# Mutating a minibinder against a Bordetella acetyltransferase

The target was a GNAT family N-acetyltransferase from Bordetella.

Target sequence: MDHPVLPDTMQFLPVDDHDFDAMAELRALAMRPSLERLGRYDPERSRNRLRATFVPADMRWICHEGARVGFYAVSREAGAMRLDHLYLHPDAQGLGLGRMVVQAVIAQARTNGLPLRVTALRGSESNAFYRRNGFVRAGESEWDIEYEHAAP

Starting binder: QGELQRELEDLLDRLFAAGASPAEILDAAHEFLVEELSKENGGYDSEVRELVDVGLDYVRERIAAHQ

Computed backbone of the complex, before any changes:
């Protein structure tokens, strides 16, 4: 069984239909400073983007020390799993939580006999992060790099 | 007030003055936005992508108005 051991302070919890507002609020709290620096804070736009991709069955809360500090989403596509979202509130970053999420999702993909795919922004630090976690570059587009963690 | 918006506007003004093409302007703006916005959200791109898209919408408006 290839499941990573989570520290006692960390837990992944189910998301349900009633969680949309809470998730939208968590996201908006974290994004607002950046949107204000851009002069383009529009909370309805952010809520609408989340609503368009809100699929509770694919989603899990990331909980740290009893608080919801982020969420992630994993979906199925033809012959693969995809990590669609991984969000951590800035106050929860730098604690290794993102690595633990990725390792847990890799373990899930291995259990299902499937590769795991992610997309990174061209030029972002996430490229190095995924490579360190065993992902290999699998394609490119104008703004994005595609990565894959191979099936067992 | 958007200090990052002002920096982006300064970048665009220089690129327009230099005669940069729309493709060159978008590429430079994308690089700038990724660098600035990833510092706050490092390692996990899904929300950074939304933030960059918001900035690029402004850049596309400026390109259209310039032409």
């Amino acid at each position: 069984m290839d499941h990573p051991v989570l520290p006692d302070t960390m837990q992944f919890l189910p998301v349900d239909d009633h969680d949309f507002d809470a998730m939208a609020e968590l996201r908006a709290l974290a994004m607002r400073p950046s949107l204000e620096r851009l002069g383009r804070y529009d909370p309805e736009r952010s809520r609408n983007r989340l609503r368009a991709t809100f699929v509770p069955a694919d989603m899990r809360w990331i909980c740290h020390e009893g608080a919801r500090v982020g969420f992630y989403a994993v979906s199925r596509e033809a012959g693969a799993m995809r990590l669609d979202h991984l969000y951590l509130h800035p106050d929860a970053q730098g604690l290794g939580l993102g690595r633990m999420v990725v390792q847990a999702v890799i373990a899930q993909a291995r259990t299902n006999g499937l590769p795991l795919r992610v997309t990174a922004l061209r030029g972002s630090e996430s490229n190095a992060f995924y490579r360190r976690n065993g992902f290999v570059r699998a394609g490119e587009s104008e703004w994005d790099i595609e990565y894959e963690h191979a099936a067992p | 007030q958007g200090e990052l918006q002002r920096e982006l506007e300064d970048l665009l003004d220089r690129l327009f003055a230099a005669g940069a093409s729309p493709a060159e302007i978008l590429d430079a703006a994308h690089e700038f936005l990724v660098e600035e916005l990833s510092k706050e959200n490092g390692g996990y791109d899904s929300e950074v992508r939304e933030l960059v898209d918001v900035g690029l919408d402004y850049v596309r408006e400026r390109i259209a108005a310039h032409q």

All structures and binding effects described here were computed, and none was measured in an experiment.

## Trial 1: E47M

With E47M, in the binder's third helix, predicted affinity was higher than for the starting design. Glu47 had formed a salt bridge with the target's Arg27 while lying against Met31 and Tyr87. Methionine gave up Arg27, kept the other two neighbors and reached Ala30 and Pro90. These surroundings are largely nonpolar, so they probably suited a flexible hydrophobic chain better than a carboxylate, which is costly to strip of water.

The gain came even though binder Glu50 lost a hydrogen bond to target Ser46, and binder Asp57 a salt bridge to target Arg45. The E47M design became the reference.

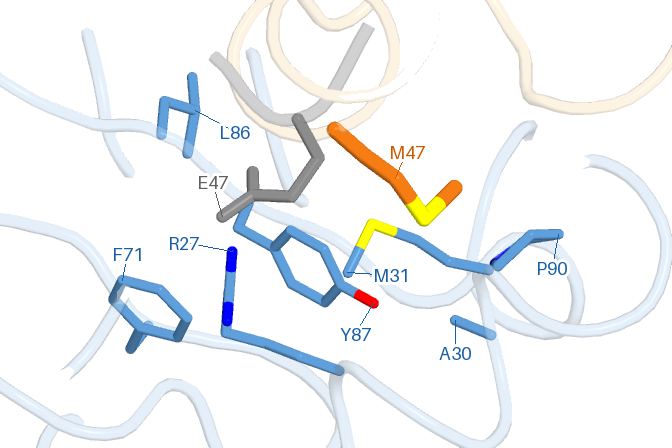
E47M beside target Arg27, Ala30, Met31, Tyr87 and Pro90, with the old side chain in gray, the new one in orange and target residues in blue. Dashes in these pictures mark polar contacts in a single prediction; a bond that most other predictions lack is treated as absent in the text.

## Trial 2: L4A

L4A, in the first helix, was computed to be unfavorable. Binder Leu4 had rested against target Arg37 and Leu38, with a backbone-to-backbone hydrogen bond to Arg37. Alanine preserved the Arg37 contacts but no longer reached Leu38. Giving up that hydrophobic contact with nothing in return may explain the decline, and the mutation was dropped.

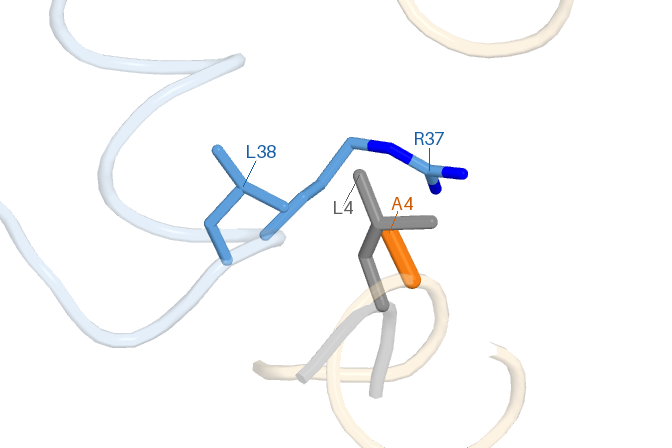
L4A next to target Arg37 and Leu38.

## Trial 3: L4D

L4D was predicted to be neutral. Like alanine, aspartate at binder position 4 held on to target Arg37 and lost Leu38, but it also formed a salt bridge with the arginine. Nearby, binder Glu3 gained a backbone hydrogen bond to Arg37, while binder Glu40 lost its hydrogen bond to target Ser34. The new polar interactions plausibly made up for the losses. With no net gain, the reference kept Leu4.

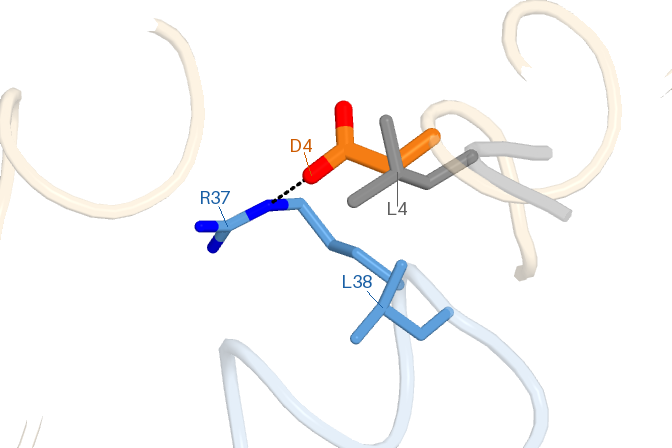
L4D with target Arg37 and Leu38.

## Trial 4: L4A+D53E

The L4A+D53E design was predicted to bind worse than the reference. Binder Ala4 again fell short of target Leu38. In the third helix, Asp53 had made a salt bridge with target Arg49, which the longer glutamate only grazed despite carrying the same charge. The hydrogen bond from binder Glu40 to target Ser34 also disappeared. Since L4A was already unfavorable alone, the effect of D53E remained uncertain. Neither was kept.

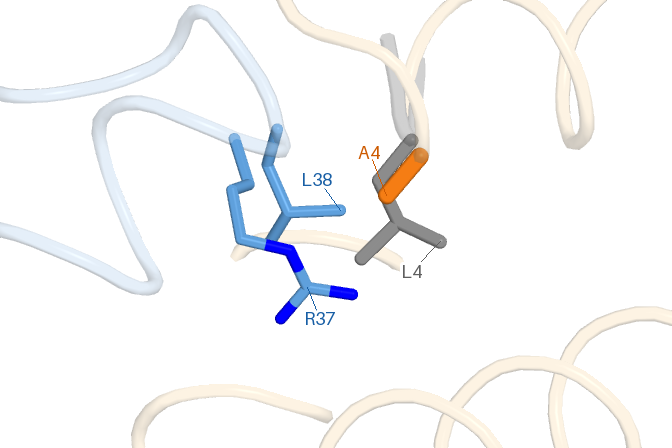
The L4A site of this pair, with target Arg37 and Leu38.

## Trial 5: L4Q+D45R

For L4Q+D45R, predicted affinity was far lower. Glutamine at binder position 4 made little contact with target Arg37 or Leu38 and lacked the backbone hydrogen bond. Asp45, in the binder's third helix, had hydrogen-bonded to target Ser124, Ser126 and the backbone of Leu121. Arginine abandoned that network and lay against Phe129.

Binder Tyr44 also lost target Leu86 and Gly98, and binder Asn41 lost its backbone hydrogen bond to target Gln93, although binder Val34 and Val52 gained contact with Leu121. Disturbing separate parts of the interface together probably caused the large drop, but the blame could not be divided. Both mutations were discarded.

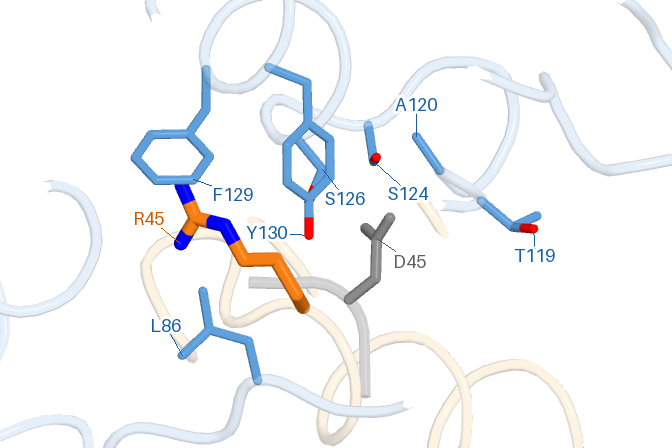
D45R among target Ala120, Ser124, Ser126 and Phe129.

## Trial 6: E50W+Y58W

E50W+Y58W, both in the third helix, gave a design that was inferior by the score. Binder Glu50 had paired with target Arg27 and leaned on Met31 and Arg49, whereas tryptophan retained only Met31. At binder position 58, tryptophan lay against target Arg40 just as tyrosine had. Binder Val54 lost contact with target Arg45. The missing salt bridge was a plausible cause, though neither mutation was tested alone, and the pair was set aside.

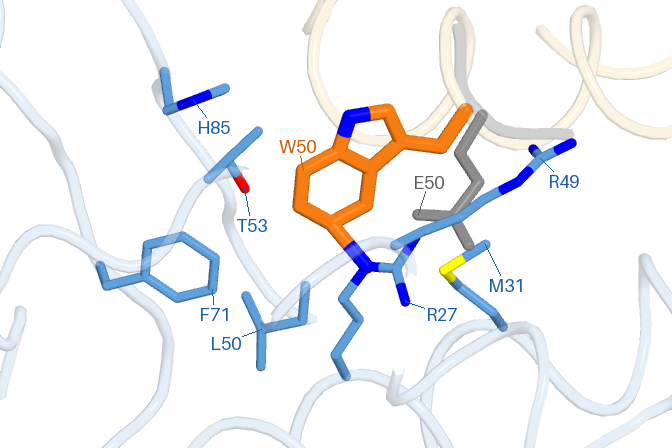
E50W near target Arg27, Met31 and Arg49.

## Trial 7: N41L

N41L, in the second helix, was predicted to be deleterious. Binder Asn41 had made a hydrogen bond to target Ser34 and a backbone hydrogen bond to Gln93. Leucine, whose side chain cannot hydrogen-bond, hardly met either residue. Other binder residues loosened too: Gly42 lost its bond to target Gln93, Tyr44 its contact with Phe129, and Met47 its contact with Met31. A polar side chain seemed to help seat this stretch, and Asn41 stayed.

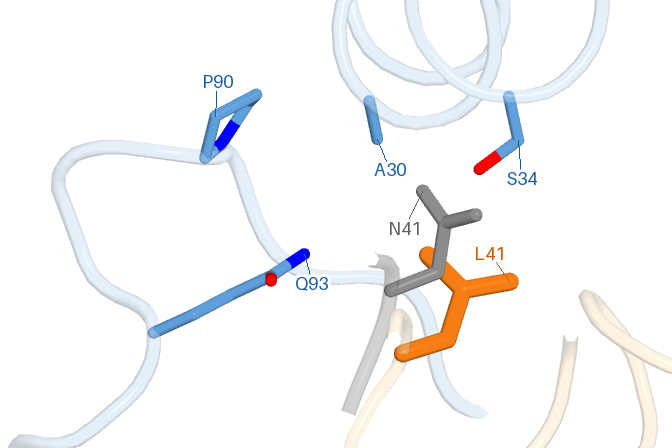
N41L near target Ala30, Ser34, Pro90 and Gln93.

## Trial 8: L4Y+V48S

Combining L4Y+V48S lowered predicted affinity. Binder Tyr4 kept the interactions with target Arg37 but missed Leu38. In the third helix, Val48 had touched target Leu121, and the small, polar serine mostly let go of it. Binder Asn41 also lost its hydrogen bond to target Ser34.

New contacts from binder Val34 to target Gly123, and from binder Tyr44 to the target's Gly98 backbone, evidently did not compensate. Each mutation removed a hydrophobic contact, so either could have contributed. Neither was carried forward.

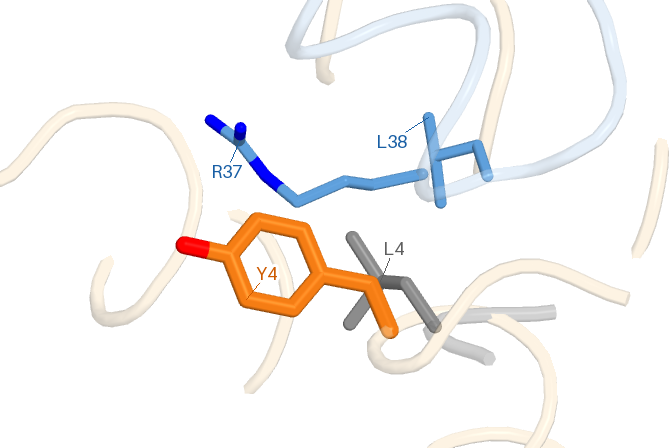
L4Y alongside target Arg37 and Leu38.

## Trial 9: G2Y

G2Y left predicted affinity about the same. Gly2, in the loop at the binder's N-terminus, had only brushed target Glu36 and Arg37. Tyrosine settled against target Gly39, but this contact at the edge of the interface apparently added little. The reference was unchanged.

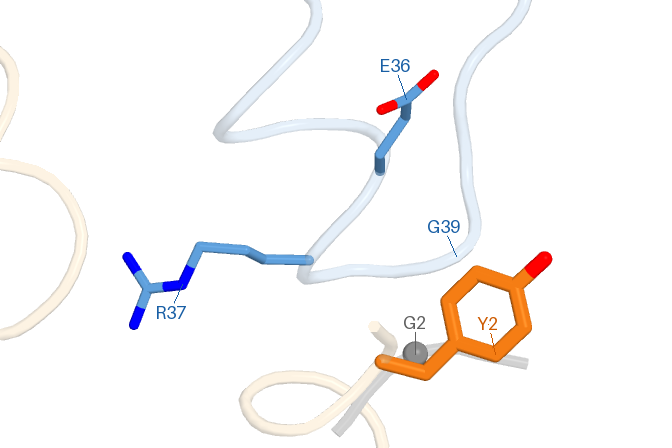
G2Y with target Glu36, Arg37 and Gly39.

## Trial 10: E50R

With E50R, the binder was predicted to bind worse. Arginine preserved Glu50's contacts with target Met31 and Arg49, but the salt bridge to Arg27 was gone, and a positive charge now sat close to target Arg27, Arg45 and Arg49. Binder Tyr44, Asp45 and Val54 each shed a contact, while binder Ser46 gained one with target Tyr87.

Both replacements of Glu50 had removed an acid from an arginine-rich patch, and this one likely added repulsion. Glu50 was retained.

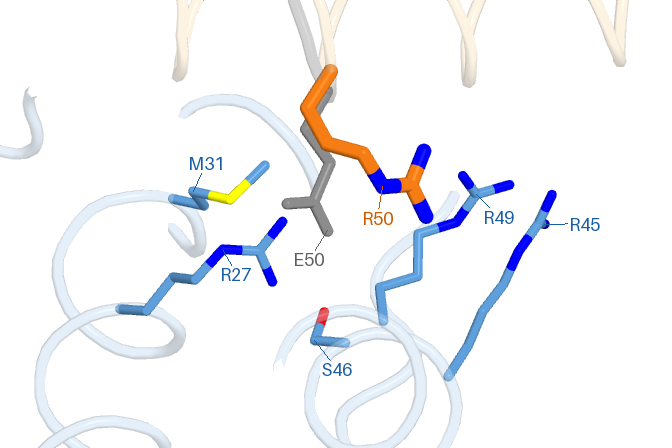
E50R facing target Arg27, Met31, Arg45 and Arg49.

## Trial 11: G42A+D45W

G42A+D45W was computed to make little difference. In the binder's loop between the second and third helices, alanine lost Gly42's backbone hydrogen bond to target Gln93. Trp45 exchanged the aspartate's hydrogen bonds for packing against target Ser126, Phe129 and Tyr130.

The surroundings shifted as well. Binder Ser46 gained target Leu86 and Tyr87, and binder Glu50 hydrogen-bonded to Tyr87, while binder Asn41 and Tyr44 lost contacts. Aromatic packing may have offset the polar losses, which suggested that the Asp45 network was not indispensable. The pair was not adopted.

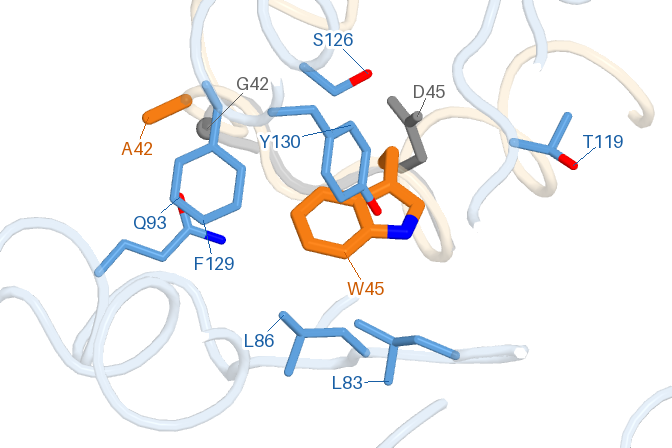
G42A+D45W with target Gln93, Ser126, Phe129 and Tyr130.

## Trial 12: H30M

The predicted effect of H30M was neutral. In the binder's second helix, histidine and methionine both lay against target Trp143. Either a ring or a sulfur-containing chain can pack well on an indole, so the two may have been equivalent here. His30 remained.

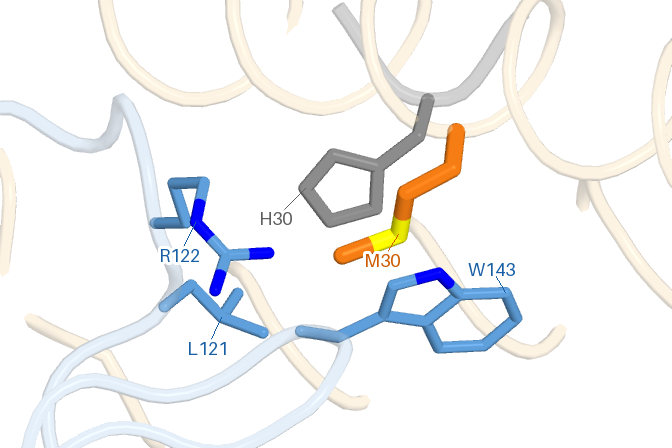
H30M beside target Leu121, Arg122 and Trp143.

## Trial 13: N41Q+Y58W

N41Q+Y58W was level with the reference by the score. Binder Gln41 reproduced asparagine's hydrogen bonds to target Ser34 and Gln93, and binder Trp58 kept the contact with target Arg40. Unlike leucine, glutamine preserved the amide at position 41, which probably explains why it was tolerated. The result also pointed toward E50W as the liability in trial 6, without proving it. Neither mutation was taken up.

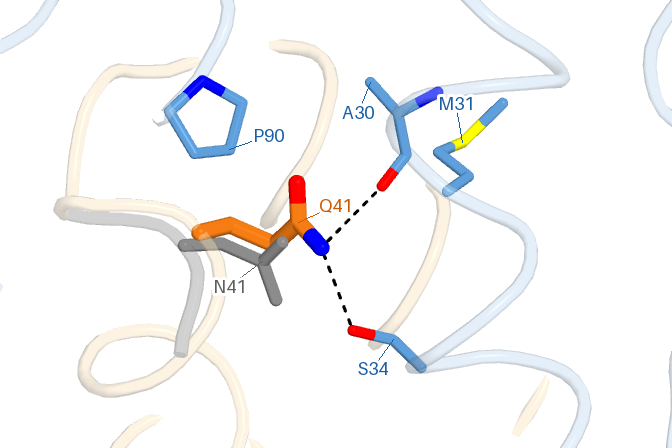
N41Q near target Ala30, Met31, Ser34 and Pro90.

## Trial 14: D27A

D27A produced no clear change in predicted affinity. In the reference, Asp27 of the binder's second helix only skimmed target Trp143, and alanine did the same. Farther away, binder Glu61 lost its salt bridge to target Arg40. Neither site appeared to contribute much, and Asp27 was left in place.

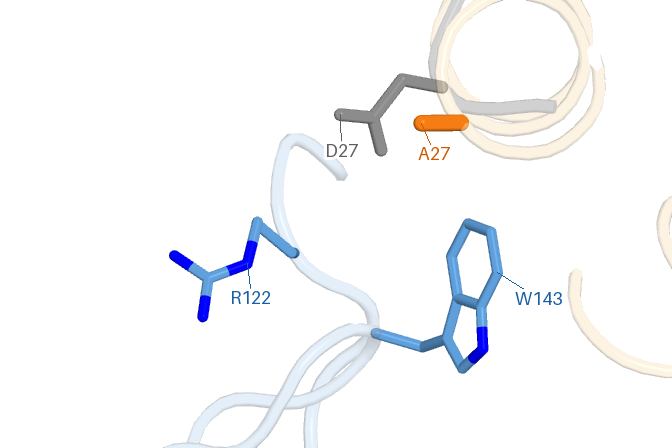
D27A near target Arg122 and Trp143.

## Trial 15: L37F

L37F was predicted to be beneficial. Leu37, in the binder's second helix, had scarcely reached target Ser34 and Leu38, whereas phenylalanine packed against both. Next door, binder Ser38 gained a hydrogen bond to the backbone of target Glu125. The larger ring probably filled space that leucine had left open and buried more nonpolar surface. The design carrying E47M+L37F became the reference.

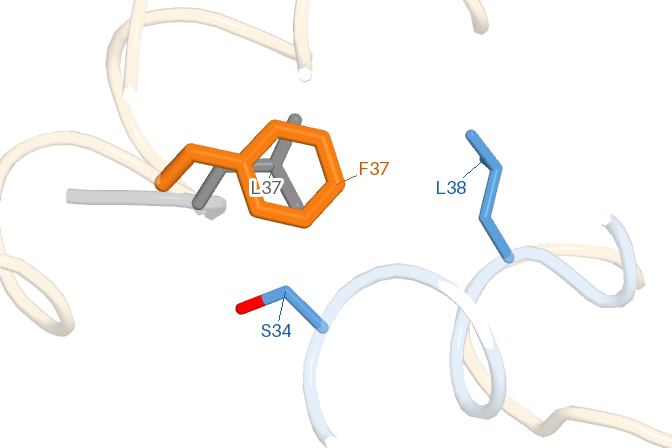
L37F with target Ser34 and Leu38.

## Trial 16: V34M+S38D

V34M+S38D, both in the second helix, was computed to be favorable. Binder Val34 had touched only target Ser124, and the longer methionine extended to Leu121 and Gly123 as well. Binder Asp38 kept serine's contact with Ser124 and its hydrogen bond to the Glu125 backbone. It also packed against Glu125, although this brought like charges close together.

Binder Gly42 and Gly43 lost backbone hydrogen bonds to target Gln93 and Ser126, respectively, and binder Asp45 lost its packing against Leu121. Wider coverage of this target loop may have outweighed those costs, but neither mutation could be credited alone. Both joined the reference.

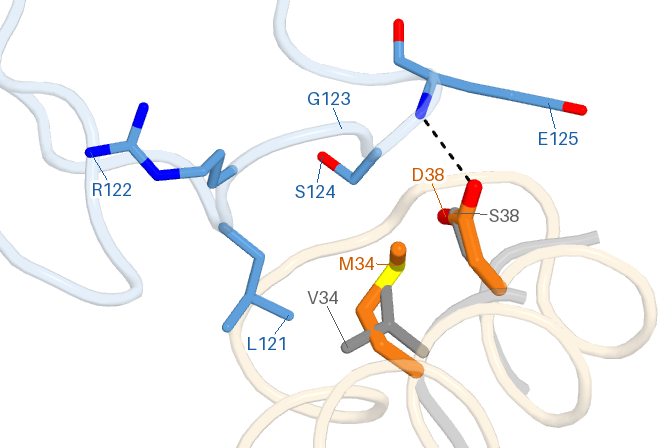
V34M+S38D along target Leu121, Gly123, Ser124 and Glu125.

## Trial 17: L4W

After L4W, the design was predicted to bind much worse. Tryptophan still contacted target Arg37 and Leu38, but binder positions 4 and 5 both lost their backbone hydrogen bonds to Arg37. Binder Asp27 lost a hydrogen bond to target Trp143 and binder Met34 lost target Gly123, while the salt bridge from binder Glu61 to target Arg40 returned. The bulky indole may have displaced the start of the first helix. The mutation was rejected.

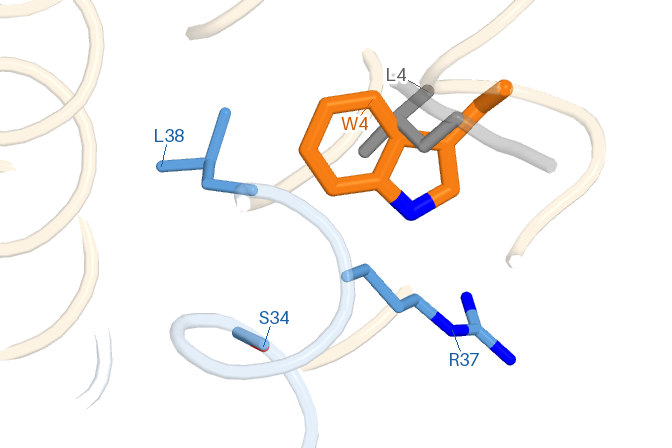
L4W with target Ser34, Arg37 and Leu38, the old binder overlaid on the new pose.

## The final design

The best design came from trial 16 and carried V34M+L37F+S38D+E47M. It was predicted to bind far better than the starting design, with a confidently modelled interface.

Final binder: QGELQRELEDLLDRLFAAGASPAEILDAAHEFLMEEFDKENGGYDSMVRELVDVGLDYVRERIAAHQ

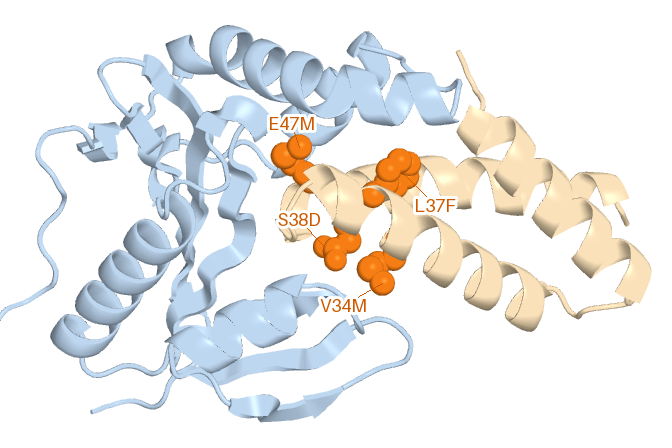
The final complex, with the target in pale blue, the binder in pale orange and the side chains that differ from the start as orange spheres.

## What this target wants from a binder

The predictions favored hydrophobic side chains around the target's Ala30 to Leu38 stretch. The clearest cases were methionine at binder position 47, against target Ala30 and Tyr87, and phenylalanine at 37, against target Ser34 and Leu38. Binder Met34 and Asp38 were favored as a pair along the target's Leu121 to Glu125 segment.

At binder position 4, the predictions supported leucine, with the backbone bonded to target Arg37, and tolerated aspartate. They also favored an amide at 41 for target Ser34 and an acid at 50 for target Arg27. In the final model, binder Asp45 and Asp53 supplied further polar contacts, though neither was changed in isolation. Positions 2, 27, 30 and 58 appeared tolerant of the replacements tried.

The changes to avoid, by these predictions, were alanine or tryptophan at binder position 4, leucine in place of the amide at 41, and a positive charge at 50, facing the target's Arg27, Arg45 and Arg49.